The target is a phosphoesterase from a Deltaproteobacteria bacterium.

Target sequence: MKVTVVSDTHRSVDLAEQIIRDAGPLDLLIHLGDYLEDGIELARRLGVAFHGVRGDNDFSPGETELVLELAGVRLFLVHGHSYNIDEGLDSLFSEARARAAQLVLFGHSHRPGIFSREGIYMLNPGNLCLGEKVNSLGVLRLELPGMFLGIFSPGQKGFTHVRKISPGAGQQPDHVQCPR

Starting minibinder: SKEDEERFQELLQKSVNLLKEEDFTPSDQKDIAEEHAQSYINLGLLSEEEKKELIERALKKGEEEKQ

Computed backbone of the complex, before any changes:
């Protein structure tokens, strides 16, 4: 399953559509808010399945947070403004642990990145807002036995961050080192 | 052309740098190199004819730098 993750489009739907198409085909679009309505329109134009959450500037109906199970991966979707992510990821990490999430998708800061702590991965896709210096989106490949995470930026000529998680592929239980 | 070679070498170096972001397995490196090369094609920065060469050279250079 190929998932494209976008956030903070701020009505720049034509720009976002072009960048999503440049990142390649997708099975599912996720929009992390500002504005959720942009994500709904993008999914309609692309003809793909959709999940989305509301951001801090969203006043339309919709969920503020979602927990999803996709291809055996437990995802937590949130815009991030309620978790003080401008000050760090501690509050968001604590909530992810409480929800047993393996992957957190969050936005708000417009700062793309892939983070990990104690076996939990977090991805911020950045923004797709016209007039910003850098635009980016996230790409997930959720396939057994592993998970690909990437940040794609057309202005930075392709992928700028990648992670590959292969649970069980290269770390069978019989081969896992116990405490050193 | 000279411009084409310079563009190709820039993209190659970016691909090699990406493959070095962590200690990926050879299978993971192959998947990352494929996805990265395809993204260049989608952006119009790489031709389909150049794709295989970019992937092969990125994987080879990444392997050589593991020593």
């Amino acid at each position: 399953m190929k998932v494209t993750v976008v956030s903070d489009t701020h009505r720049s739907v034509d720009l976002a559509e072009q960048i999503i198409r440049d990142a390649g085909p997708l099975d599912l679009l996720i929009h992390l808010g500002d504005y959720l309505e942009d994500g709904i329109e993008l999914a309609r134009r692309l003809g793909v399945a959709f999940h989305g959450v509301r951001g801090d500037n969203d006043f339309s109906p919709g969920e503020t947070e979602l927990v999803l199970e996709l291809a055996g991966v437990r995802l937590f979707l949130v815009h991030g403004h309620s978790y003080n992510i401008d000050e760090g990821l501690d509050s968001l990490f604590s909530e992810a642990r409480a929800r047993a999430a393996q992957l957190v998708l969050f936005g708000h800061s417009h700062r793309p990145g892939i983070f990990s702590r104690e076996g939990i991965y977090m991805l911020n896709p950045g923004n797709l807002c016209l007039g910003e210096k850098v635009n980016s989106l996230g790409v997930l490949r959720l396939e057994l036995p592993g998970m690909f995470l990437g940040i794609f930026s057309p202005g930075q000529k392709g992928f700028t961050h990648v992670r590959k998680i292969s649970p069980g592929a290269g770390q069978q239980p019989d081969h896992v080192q116990c405490p050193r | 052309s000279k411009e084409d070679e310079e563009r190709f070498q820039e993209l190659l170096q970016k691909s090699v740098n990406l493959l070095k972001e962590e200690d990926f397995t050879p299978s993971d490196q192959k998947d990352i190199a494929e996805e990265h090369a395809q993204s260049y094609i989608n952006l119009g920065l790489l031709s389909e004819e150049e794709k295989k060469e970019l992937i092969e050279r990125a994987l080879k250079k990444g392997e050589e730098e593991k020593q």

All structures and binding effects here are predictions from computer-modelled interfaces, not measurements.

Problem: The starting binder has no reliable placement on the target, so its contacts are unknown. What do H36I and S39L in helix 2, with L45Q in a loop, do?

Solution: The mutant ranks lower. A more hydrophobic helix and a more polar loop leave the placement unresolved, with no contacts to explain the drop.

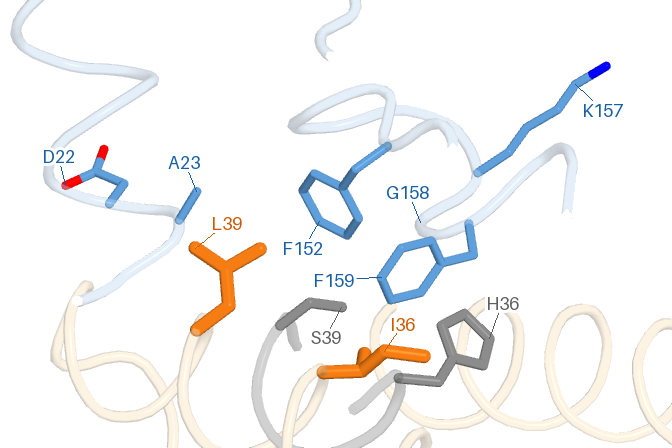
Binder substitutions S39L and H36I with target Phe152, Lys157 and Phe159; old side chains are gray, new ones orange and target residues blue. Only one of the repeated predictions is pictured each time, with dashes for its possible hydrogen bonds; the text follows the consensus of the predictions, so the two can differ.

Problem: Back on the starting design, what about E10A in helix 1, with I32R and L43A in helix 2?

Solution: This set underperforms in silico. It removes an acid and two large hydrophobic side chains, but the pose stays uncertain and no single change can be blamed.

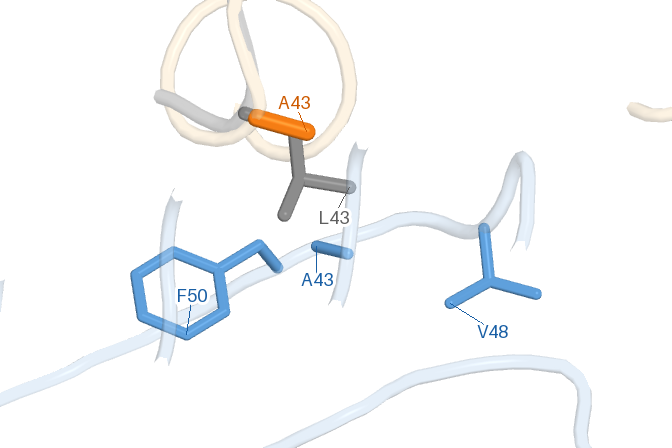
L43A with target Ala43, Val48 and Phe50, the old binder overlaid on the new pose.

Problem: How does the starting design respond to replacing three acids, through E10H and E21Y in helix 1 and D28S in helix 2?

Solution: Affinity is expected to fall. The less negative binder still has no dependable interface to interpret.

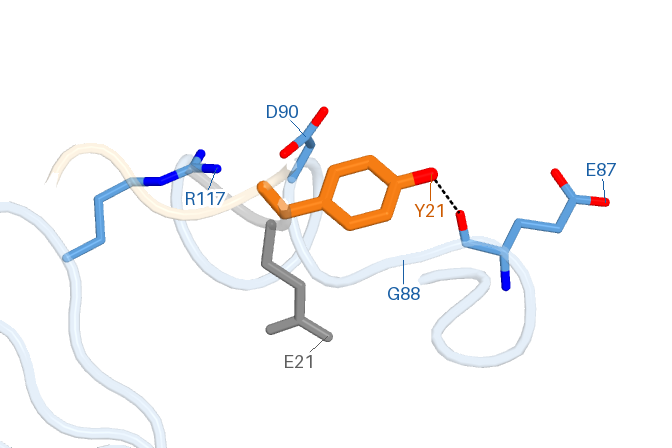
E21Y with target Glu87, Asp90 and Arg117, the old binder overlaid on the new pose.

Problem: What happens with D28L and E35D in helix 2, plus L45F in the loop?

Solution: The mutant ranks below the start, which remains the running best. Its placement is also unclear, leaving the cause open.

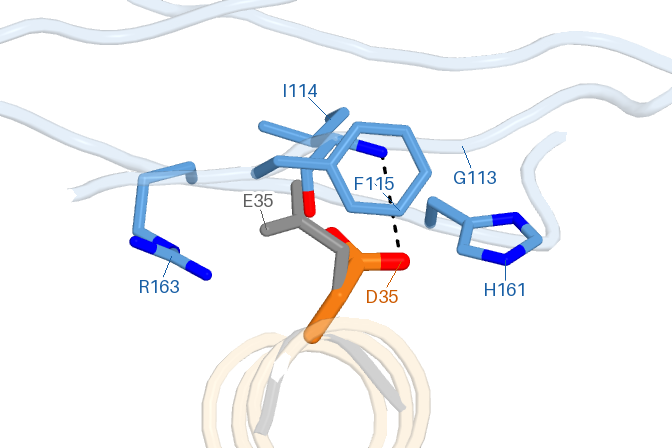
E35D with target Phe115, His161 and Arg163, the old binder overlaid on the new pose.

Problem: Binder Phe24 sits in a loop, with no known partner. What does adding a hydroxyl through F24Y do?

Solution: It outperforms the start by a wide margin in silico and becomes the running best. The binder now has a well-defined pose, with Tyr24 lying against target Lys164 and hydrogen-bonding to its backbone. Tyrosine keeps the aromatic ring and adds a polar tip, which plausibly helps anchor the loop.

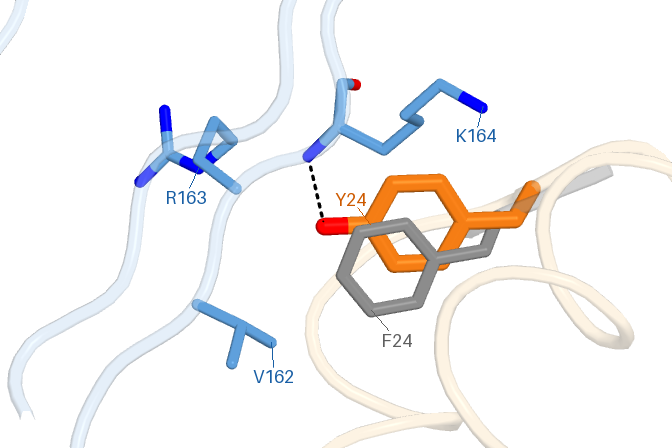
F24Y with target Val162, Arg163 and Lys164.

Problem: With F24Y carried forward, binder His36 in helix 2 rests against target Phe159. How does H36L fare?

Solution: It ranks far lower, and the pose becomes uncertain. Leucine is ordinarily a reasonable neighbor for an aromatic ring, so local chemistry does not explain this.

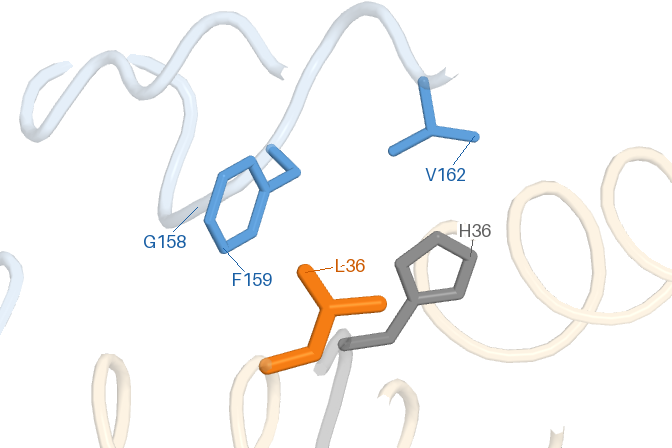
H36L with target Gly158, Phe159 and Val162.

Problem: Binder Leu43 in helix 2 nestles among target Asp22, Phe152, Pro154 and Lys157. What follows from swapping in its isomer with L43I?

Solution: The substitution is expected to reduce affinity sharply. Ile43 keeps the same partners, and binder Ile32 and Tyr40 gain packing against target Val162 and Lys157, respectively, but binder Lys14 loses its hydrogen bond to the backbone of target Gln156. Isoleucine branches closer to the backbone, which may shift how the binder sits.

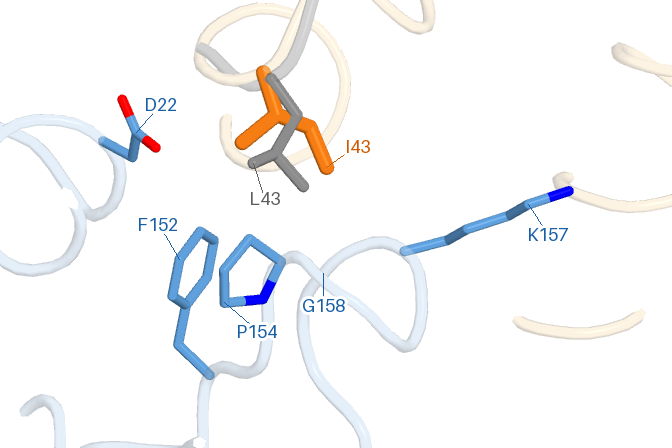
L43I with target Asp22, Phe152, Pro154 and Lys157.

Problem: Binder Lys14 in helix 1 hydrogen-bonds to the backbone of target Gln156 and leans on target Lys157. What does K14Q change?

Solution: The mutant underperforms the running best in silico. Gln14 bonds to the backbone of target Lys157 instead, without the packing. Losing that contact may matter in this sequence context.

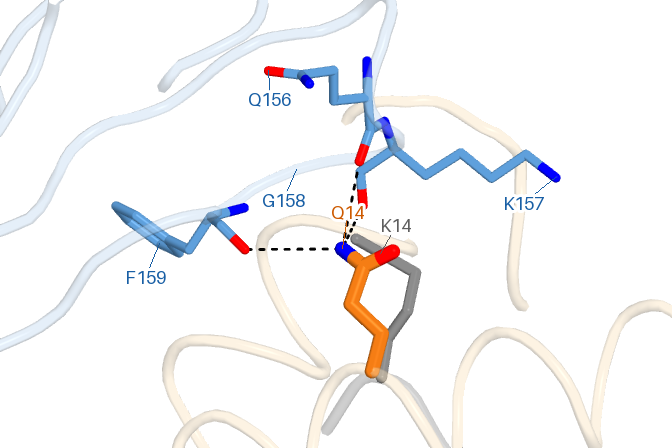
K14Q with target Gln156, Lys157 and Phe159.

Problem: Binder Lys52 in helix 3 makes no lasting contact with the target. Does reversing its charge with K52E matter?

Solution: The ranking is about the same, and the running best stays. Glu52 has no regular partner either, probably explaining the indifference.

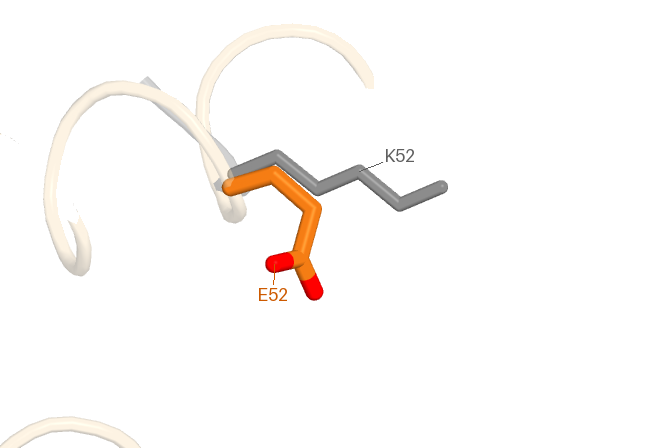
K52E, with no target residue near enough to draw.

Problem: Binder loop residue Leu45 lies against target Lys157. What is the effect of L45M?

Solution: It is expected to reduce affinity. Met45 still meets target Lys157, and binder Tyr40 gains packing there while binder Lys14 loses it. The longer, more flexible methionine may rearrange this cluster unfavorably.

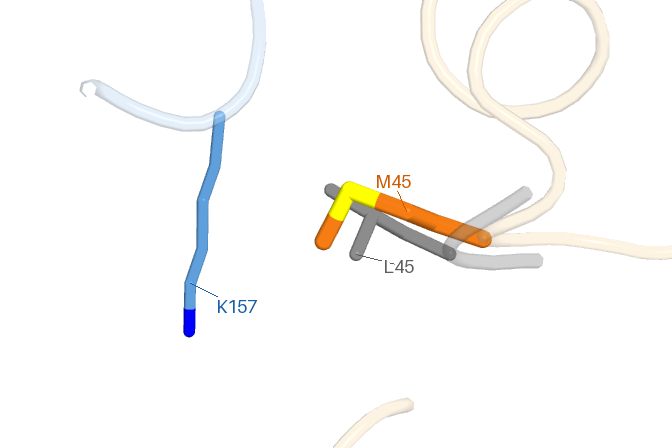
L45M with target Lys157.

Problem: Binder Glu6 in helix 1 has no consistent target partner. How does E6K compare?

Solution: It ranks roughly level and is not kept. Lys6 also stays unengaged, and binder Glu10 stops packing against target Lys157 at no apparent cost.

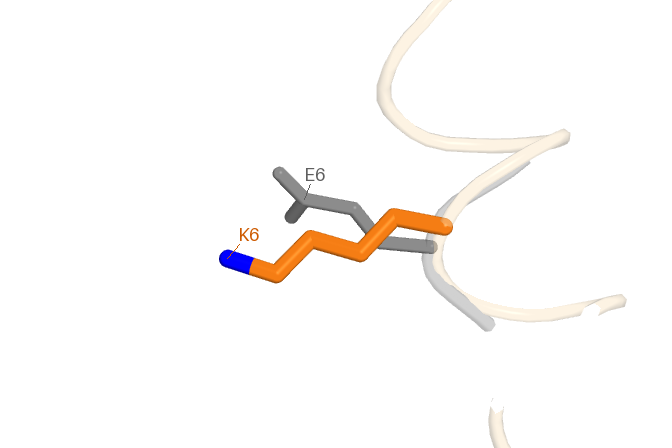
E6K, with no target residue close enough to show.

Problem: Binder Lys14 touches target Gln156 and Lys157, while binder Glu6 and helix 2 residue Lys30 lack steady partners. What do E6K, K14Q and K30R do together?

Solution: Predicted affinity is essentially unchanged, so the running best holds. Gln14 hydrogen-bonds to the target backbone at Lys157 and Phe159, Lys6 and Arg30 remain free, and binder Glu10 again loses its packing. The added backbone bond might offset the cost of K14Q alone.

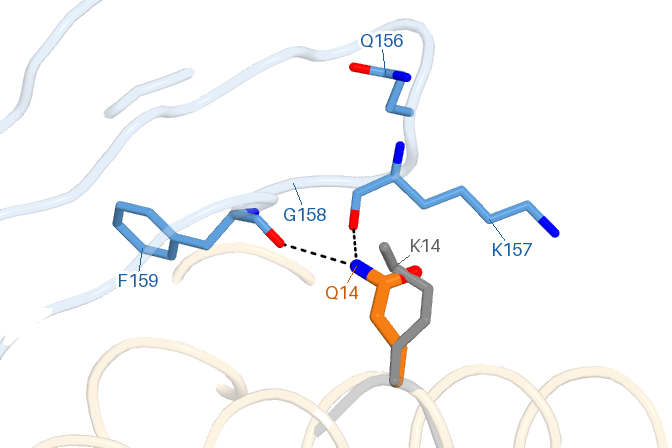
K14Q in the triple mutant, with target Gln156, Lys157 and Phe159.

Problem: Binder Tyr40 in helix 2 only grazes target Lys157. What happens with Y40D?

Solution: The mutant ranks lower. Asp40 is just as peripheral, but binder Leu18 and His36 lose contact with target Phe159, while binder Ile32 picks up target Val162. The tyrosine ring may support the interface indirectly by positioning the helices.

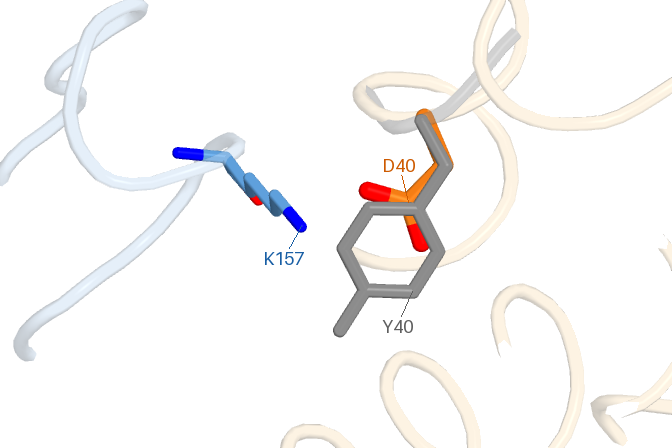
Y40D with target Lys157.

Problem: Binder Leu18 in helix 1 covers target Phe159 and Val162. Binder Glu22 in a loop and Asp31 in helix 2 form salt bridges with target Arg163 and Lys164, respectively. How do L18R, E22P and D31M fare?

Solution: They underperform heavily in silico, and the binder can no longer be placed reliably. Putting a charge on a hydrophobic patch and removing the salt bridges could both contribute, though their effects cannot be separated.

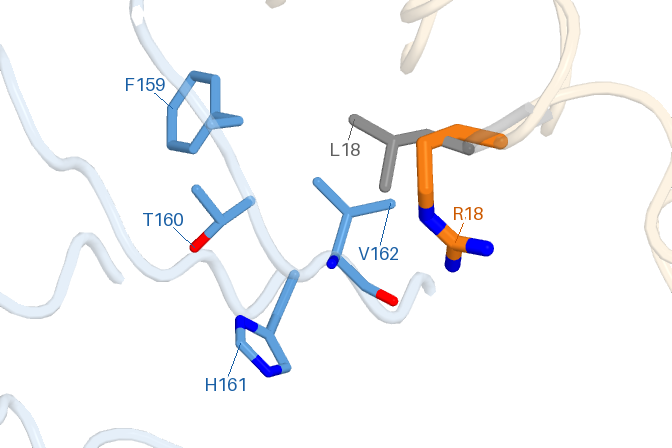
L18R with target Phe159 and Val162, the mutant overlaid on the earlier pose.

Problem: Binder Lys14 meets target Gln156 and Lys157, binder His36 meets target Phe159, and binder Lys52 has no steady partner. What comes of combining K14Q, H36L and K52E?

Solution: The combination is expected to enhance affinity greatly, and all three substitutions join F24Y in the running best. Gln14 hydrogen-bonds to the backbone of target Lys157, Leu36 presses against target Phe159, and Glu52 stays unengaged. Individually, these ranked lower, far lower and about level. The gain therefore seems to depend on combining them, in a way the contacts do not explain.

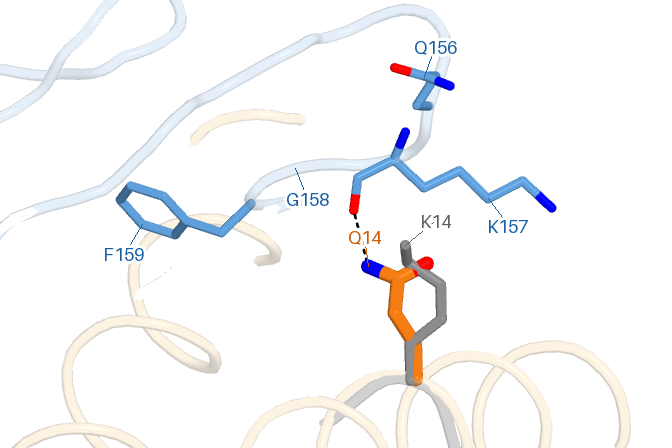
K14Q in this combination, with target Gln156, Lys157 and Phe159.

Problem: Binder Glu10 in helix 1 touches target Lys157 and forms a salt bridge with it. Binder Leu18 and Leu36 share target Phe159, with Leu18 also reaching target Val162. What do E10R, L18K and L36F do?

Solution: The mutant ranks far below the new running best and loses its defined pose. Charge repulsion at position 10, a buried charge at 18 and crowding at 36 are all possible causes.

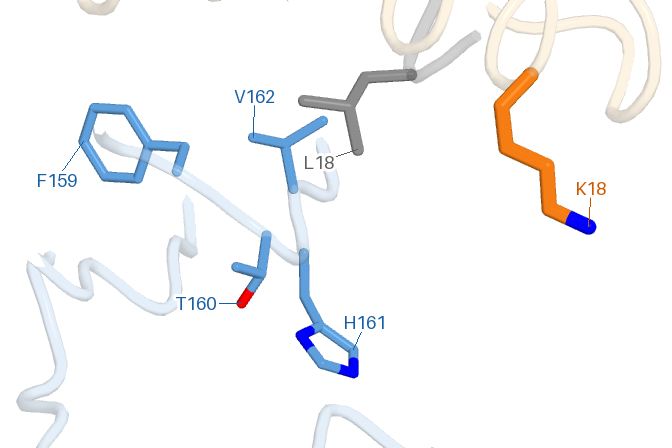
L18K with target Phe159 and Val162, the mutant overlaid on the earlier pose.

Problem: Binder Glu10 pairs with target Lys157, binder Glu22 lies along target Arg163, and binder Leu43 sits among target Asp22, Phe152, Pro154 and Lys157. What about E10D, E22M and L43M?

Solution: A large drop in affinity is predicted, with no trustworthy placement. The shorter acid at 10, the lost charge at 22 or the altered shape at 43 could each be responsible.

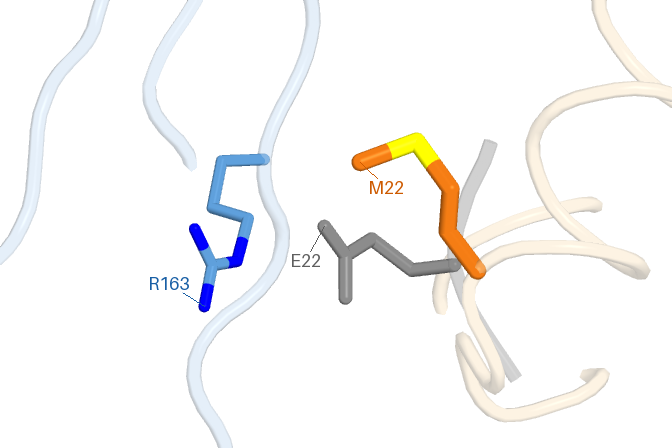
E22M with target Arg163, the mutant overlaid on the earlier pose.

The best design overall carries K14Q, F24Y, H36L and K52E. It ranks far higher than the start and has a confidently predicted interface.

Final sequence: SKEDEERFQELLQQSVNLLKEEDYTPSDQKDIAEELAQSYINLGLLSEEEKEELIERALKKGEEEKQ

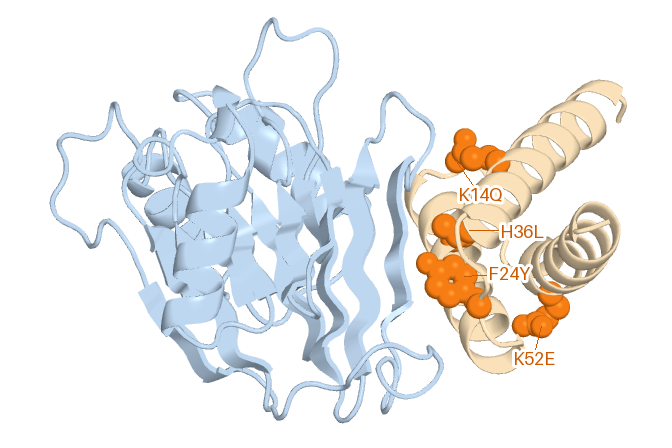
The final complex, with the target pale blue, the binder pale orange and side chains that differ from the start as orange spheres.

For this target, the predictions favor a hydrophobic center edged with acids. Binder Leu18 and Leu36 cover target Phe159, with Leu18 extending to target Val162, and the small binder Ser39 fits against target Phe152 and Phe159. Binder Leu43 occupies the site around target Phe152 and Pro154, while binder Leu45 flanks target Lys157.

The acids complement the target's basic side chains: binder Glu10 pairs with target Lys157, Asp28 and Asp31 with target Lys164, and Glu35 with target Arg141, while Glu22 rests on target Arg163. The clearest single gain comes from tyrosine at binder position 24, beside target Lys164. Binder Gln14, which bonds to the target backbone, and Leu36 are favored together with Glu52, but neither is favored alone.

The predictions argue against isoleucine at binder position 43, methionine at 45 and aspartate at 40. They also disfavor a positive charge at 18 and removal of the interface acids, although that evidence comes only from mutants with several substitutions.